Interviewer: The target is a bacterial HTH cro/C1-type domain-containing protein, with this sequence: MNMCNPPHPGEFITEIYLEPNGISGRHLAEKLGVAPSTLSRVLRSTYRVSPEMALRLSVAAGRSPESWLAMQGVYDLQVARRHVDLGQVGKLVFS

The starting minibinder reads: MRRRFSEEERRILRFVERVYRRNIPRIPRDAGSEEELFLSLMSLYFPDGGPERYDAAFEAFRRR

Predicted complex (target, then binder):
Amino acid sequence: MNMCNPPHPGEFITEIYLEPNGISGRHLAEKLGVAPSTLSRVLRSTYRVSPEMALRLSVAAGRSPESWLAMQGVYDLQVARRHVDLGQVGKLVFS
Amino acid sequence: MRRRFSEEERRILRFVERVYRRNIPRIPRDAGSEEELFLSLMSLYFPDGGPERYDAAFEAFRRR
């Protein structure tokens, strides 16, 4: 049984900013200055939040760009943990 | 000192609580492990909350 996935930033955007305020994805895309299809992919968790998108979100919705990237990084790391074989990775010796 | 959460902050706290409860079954059931999970999630979703607000939120999560 897999652990519960950490939420993608798209789920956070939807639940914190869009749904409570009756804001459509189309309206947010207009404020962000991006194509609606680009934002829709982020909201459906099929597209990552890039540094550029993080900057745009910080202006439009708030929070720091670093906060947006941290959410994406946690999601990406969990996905990677399922697939990366760390048994072949050795430690460096520091002295 | 009076402490208030905005409506946005309350929505964030409910989001954090849902993620917290989703993950609680995957960790040891002791206060240190539960607090570590909580603090990790708060640092991610509510990083500017401060220790008094974190303590208040964690106490509420544990009562539920």

Where do they meet?

Designer: All structures and binding effects here are computed predictions, not experimental findings. On binder helix 1, I12, F15 and V19 cover the target's P7, F12 and I16, while R18 pairs with its acidic E11 and E15. Binder R11 and R22 hydrogen-bond to the target backbone. From helix 2, L44 and Y45 lie against a patch around target M71.

Interviewer: How would the binder edits F15Y and R18Y change engagement with the target?

Designer: Predicted engagement is about unchanged, so the start remains the working design. Y15 keeps the old ring's contacts, reaches target I16 and hydrogen-bonds to target E11. Y18 trades the salt bridges for a hydrogen bond to that same glutamate. Gains and losses may cancel.

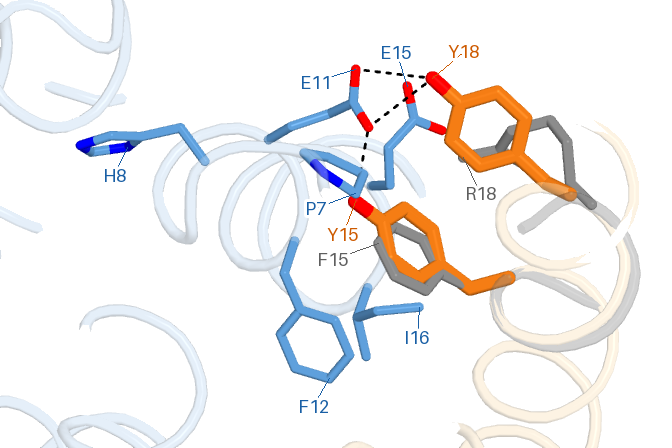
F15Y and R18Y near target E11, F12 and E15, with old side chains gray, new ones orange and target residues blue. These views use one predicted model apiece and draw its polar contacts as dashes; a bond that most other predictions lack is treated as absent in the text.

Interviewer: Would the V19W, P47Y mutant be a stronger or a weaker candidate?

Designer: Far weaker, by prediction. W19 spreads from target P7 onto N5 and P6, while binder F15 loses target E11. Loop position 47 stays peripheral. Tryptophan may be too bulky here, though the contacts don't explain so large a drop.

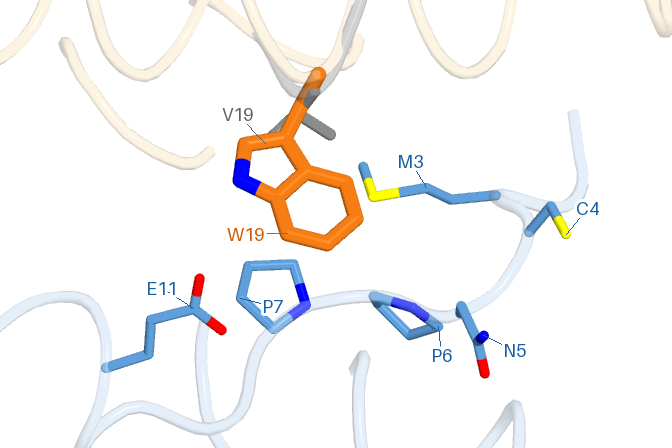
V19W beside target N5, P6 and P7.

Interviewer: After I12E and F15S, does it bind more or less avidly?

Designer: Far less avidly in the prediction, which cannot place the binder reliably. I12 covered target F12 and I16, and F15 lay across P7 and F12. A charge and a small polar group probably suit that greasy surface poorly.

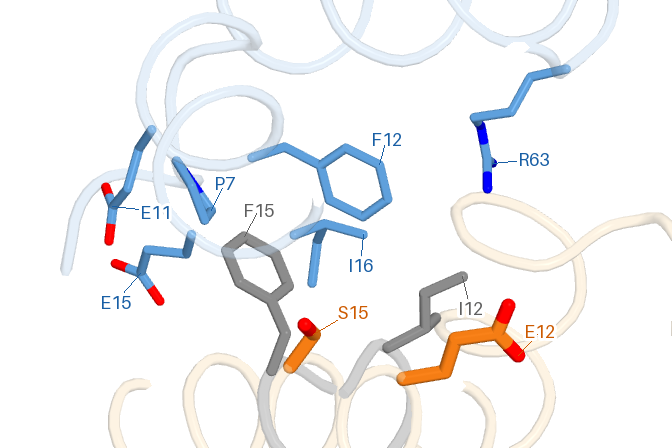
I12E and F15S, laid onto the earlier pose, near target P7, F12 and I16.

Interviewer: What would R22K and Y45R do to engagement?

Designer: They are predicted to weaken it greatly, leaving no dependable pose. R22 bonded to the backbone of target N5, and Y45 rested against target F12 and M71. Burying a charge there may be costly, but the edits aren't separated.

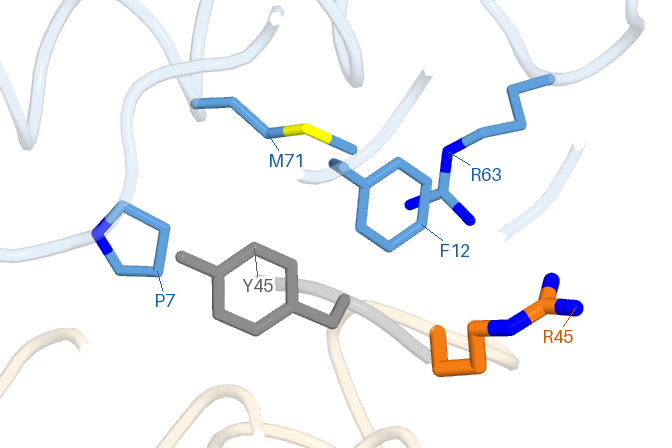
Y45R, laid onto the earlier pose, near target F12, R63 and M71.

Interviewer: Is the F15H, R26W mutant a stronger or a weaker candidate?

Designer: Neither; it is modelled as about equivalent and isn't kept. H15 gives up target P7 but stays against F12 and hydrogen-bonds to E15. Position 26, previously free, now meets target C4, which may compensate.

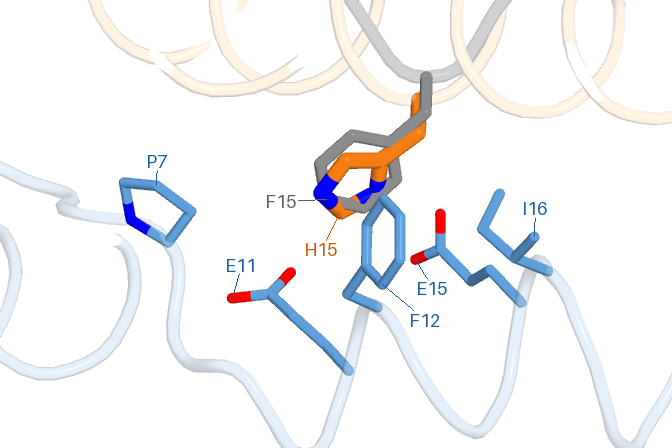
F15H among target P7, E11, F12 and E15.

Interviewer: With E8D and F15D, is binding more or less avid?

Designer: Much less avid, as computed, and the pose is uncertain. E8 only grazed target I16 and Y17, so I suspect D15, which removes the ring and brings negative charge near target E11 and E15.

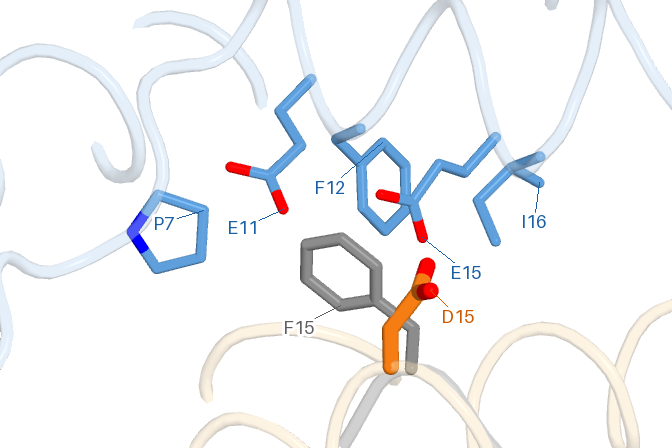
F15D, laid onto the earlier pose, near target E11, F12 and E15.

Interviewer: How would R11E and R22P affect engagement?

Designer: Predicted engagement falls steeply, with no trustworthy placement. R11 bonded to the backbone of target I16 and leaned on P20, while R22 held target N5. Both arginines disappear beside an acidic surface, and proline may also distort helix 1.

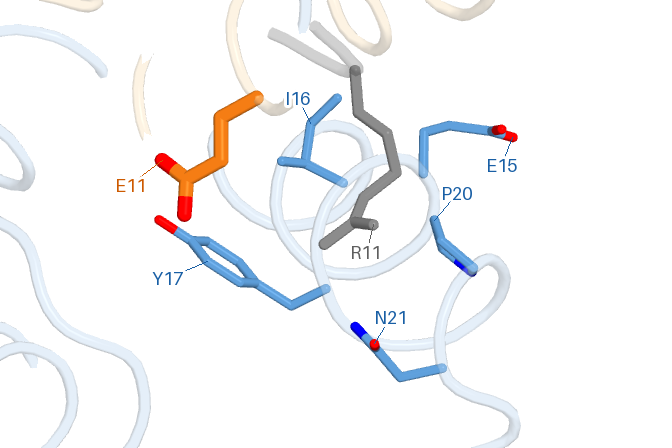
R11E near target E15, I16 and P20.

Interviewer: Would N23M with R26Y make a stronger or a weaker candidate?

Designer: A weaker one, the prediction suggests. N23 only brushed target M3 and C4, whereas M23 settles against M3 and P6. Position 26 has no lasting contact either way. These contacts don't explain the loss.

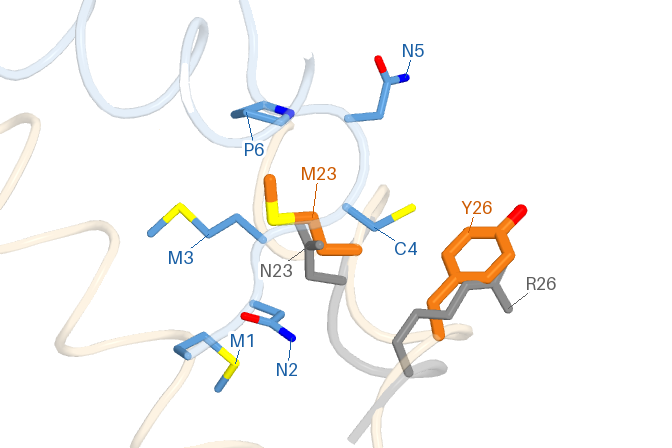
N23M and R26Y beside target M3, C4 and P6.

Interviewer: After S40Q and Y45F, does it bind more or less avidly?

Designer: More avidly, by prediction, and this mutant becomes the working design. S40 had no stable partner, but the longer Q40 hydrogen-bonds to the backbone of target M1 and touches M3. F45 keeps target F12, M71 and the backbone bond to R63, and adds P7.

Elsewhere, binder R22 gains bonds to target E11 and the P6 backbone, and binder N23 bonds to the target's N5 backbone. Glutamine's reach could help, as could removing a hydroxyl from a nonpolar patch; neither is isolated.

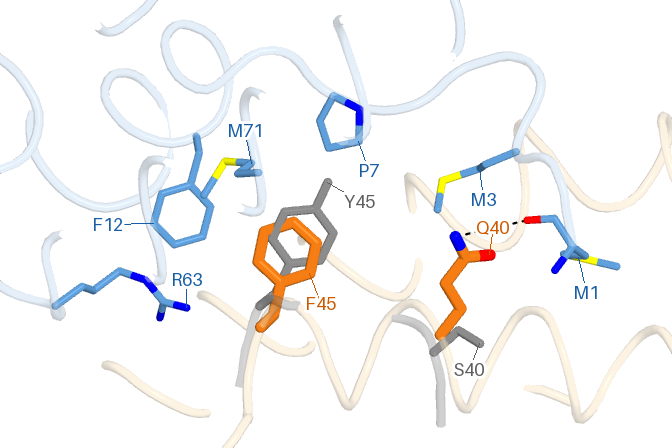
S40Q and Y45F with target M1, M3, P7, F12 and M71.

Interviewer: From there, how would L37Y and L44M change engagement?

Designer: They weaken predicted engagement sharply. Y37 touches target M1 and M3 as leucine did. M44 keeps target V74 and gains a backbone bond to R63, but loses A70. Binder E36 and Q40 lose contacts with the target's N-terminal loop, so the new shapes may unsettle helix 2.

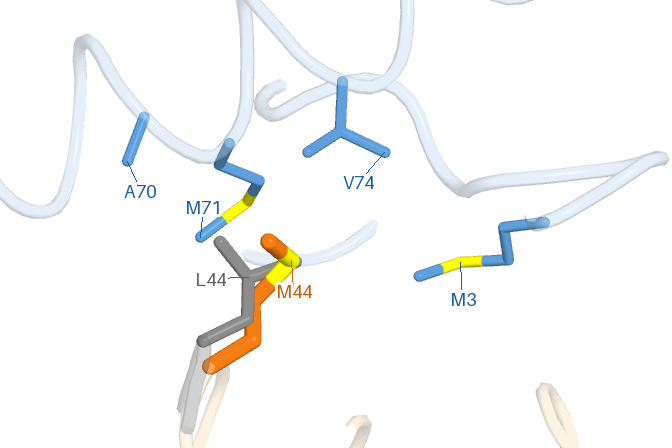
L44M near target A70, M71 and V74.

Interviewer: Is the I27F, L44F mutant stronger or weaker?

Designer: Weaker, as modelled. In the binder loop, F27 loses isoleucine's contact with target M1. F44 keeps target A70 but exchanges V74 for M71. Rigid rings may fit these spots less well than branched chains.

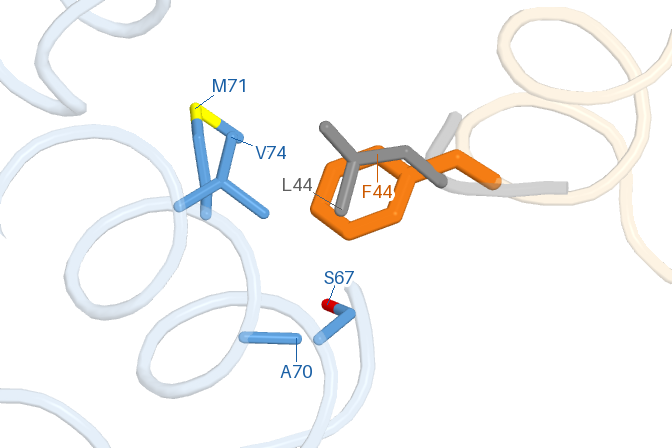
L44F beside target A70, M71 and V74.

Interviewer: Do R22Y and N23V make binding more or less avid?

Designer: Far less avid, in the prediction. R22 and N23 hydrogen-bonded along the target backbone from C4 to P6, and R22 paired with target E11. Y22 merely skims target N5, and V23 retains only target M3. Losing that polar network is the likely cause.

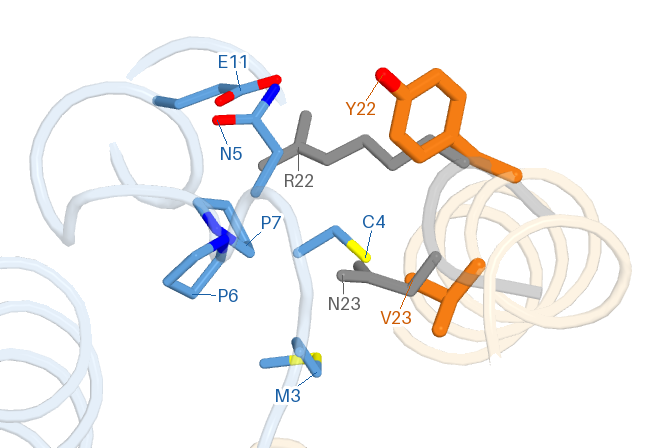
R22Y and N23V with target C4, N5, P6 and E11.

Interviewer: What happens to engagement with F15V and L44V?

Designer: It is expected to weaken. V15 hardly reaches the target surface the ring covered, and binder V19 and R22 lose contacts too. V44 leaves target A70 but adds M1, M3 and M71. The gap at position 15 may outweigh those additions.

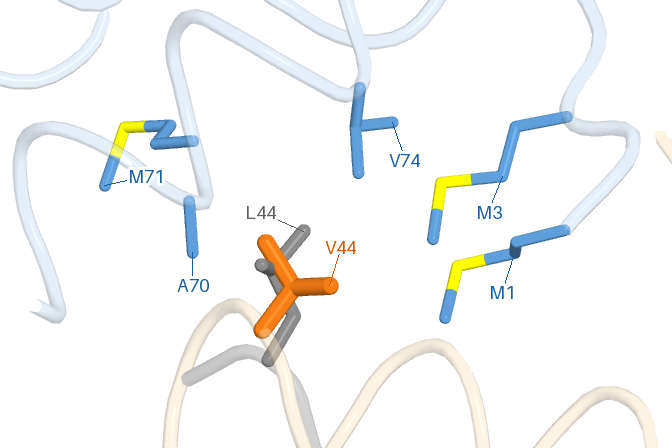
L44V among target M1, M3, M71 and V74.

Interviewer: Would R18M with E36N be a stronger or a weaker candidate?

Designer: Weaker, as computed. Uncharged M18 cannot keep the salt bridge to target E15, and N36 loses glutamate's bond to the target's M1 backbone. Binder L37 and Q40 also slip off target M3. Either edit could be responsible.

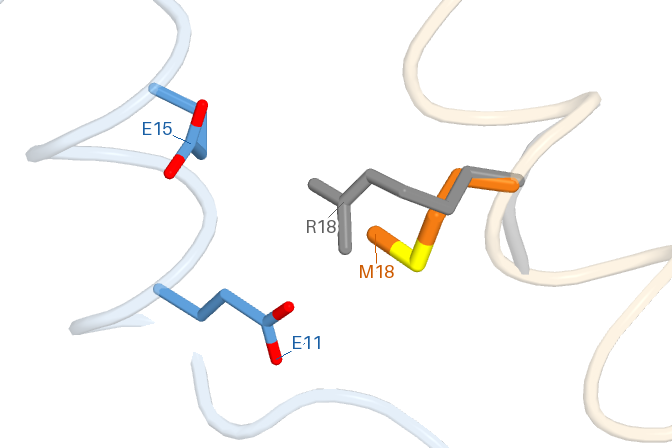
R18M facing target E11 and E15.

Interviewer: After R18K and G49L, does it bind more or less avidly?

Designer: More avidly, the prediction says, and both edits join the working design. K18 bridges to target E11 and E15, where arginine was reaching only E15. Loop position 49 makes no lasting target contact before or after. Better charge pairing is plausible, though leucine could act on the loop's shape.

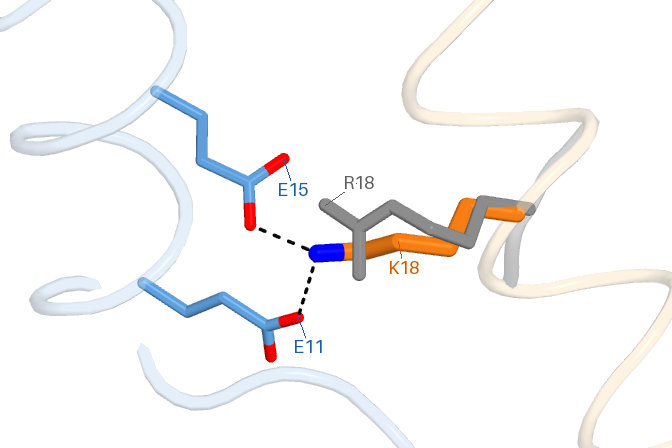
R18K facing target E11 and E15.

Interviewer: How would R22T and F45K alter engagement?

Designer: Modelled engagement drops greatly, and no reliable pose emerges. Threonine is probably too short for arginine's bonds to target N5, P6 and E11. Lysine brings charge to where F45 nestled among target P7, F12 and M71.

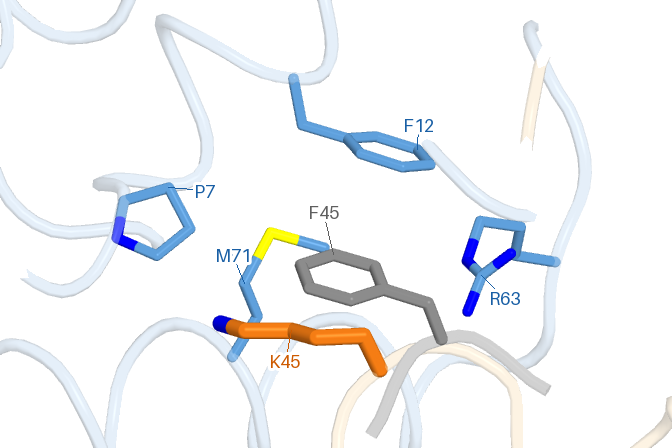
F45K, laid onto the earlier pose, near target P7, F12 and M71.

Interviewer: Is the S33T, F45L mutant a stronger or a weaker candidate?

Designer: Neither; it is predicted to be about equivalent, so the working design stays. L45 preserves the ring's contacts with target P7, F12 and M71, suggesting that nonpolar character matters more than aromaticity here. T33 meets target M1 more fully than serine did, while binder E36 loses its bond there.

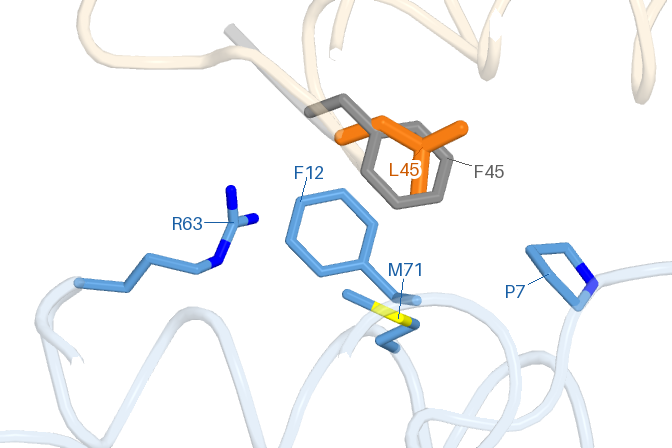
F45L among target P7, F12 and M71.

Interviewer: Which design comes out best overall?

Designer: The one carrying R18K, S40Q, Y45F and G49L. It is predicted to bind far better than the start, with a confidently modelled interface.

Its sequence is: MRRRFSEEERRILRFVEKVYRRNIPRIPRDAGSEEELFLQLMSLFFPDLGPERYDAAFEAFRRR

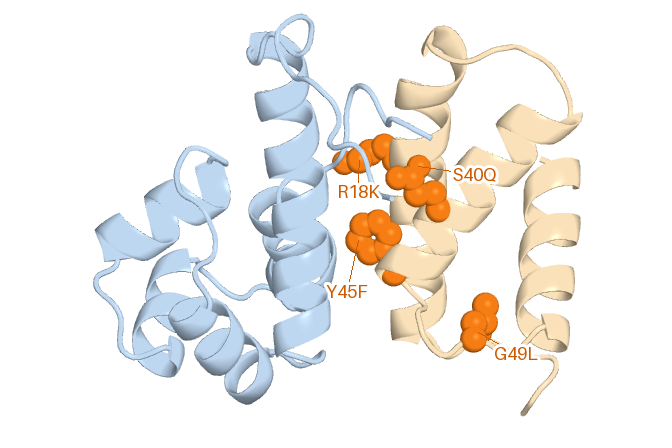
The final complex, with the target pale blue, the binder pale orange and side chains that differ from the start as orange spheres.

Interviewer: What does this target want from a binder?

Designer: The predictions favor nonpolar cover for target P7, F12, I16 and M71, supplied by binder I12, V19, a ring at 15, and phenylalanine or leucine at 45. Beside these, leucine is favored at 44, against target A70 and V74.

Around that core, they favor binder R11 reaching the target backbone, and positive side chains, K18 and R22, facing the target's glutamates. Binder R22, N23, E36 and Q40 provide hydrogen bonds along the backbone of the target's N-terminal loop.

They disfavor charge at binder positions 12, 15 and 45, small side chains at 15, great bulk at 19, and replacing R22 or N23. Because the edits came in pairs, each single-position preference remains an inference.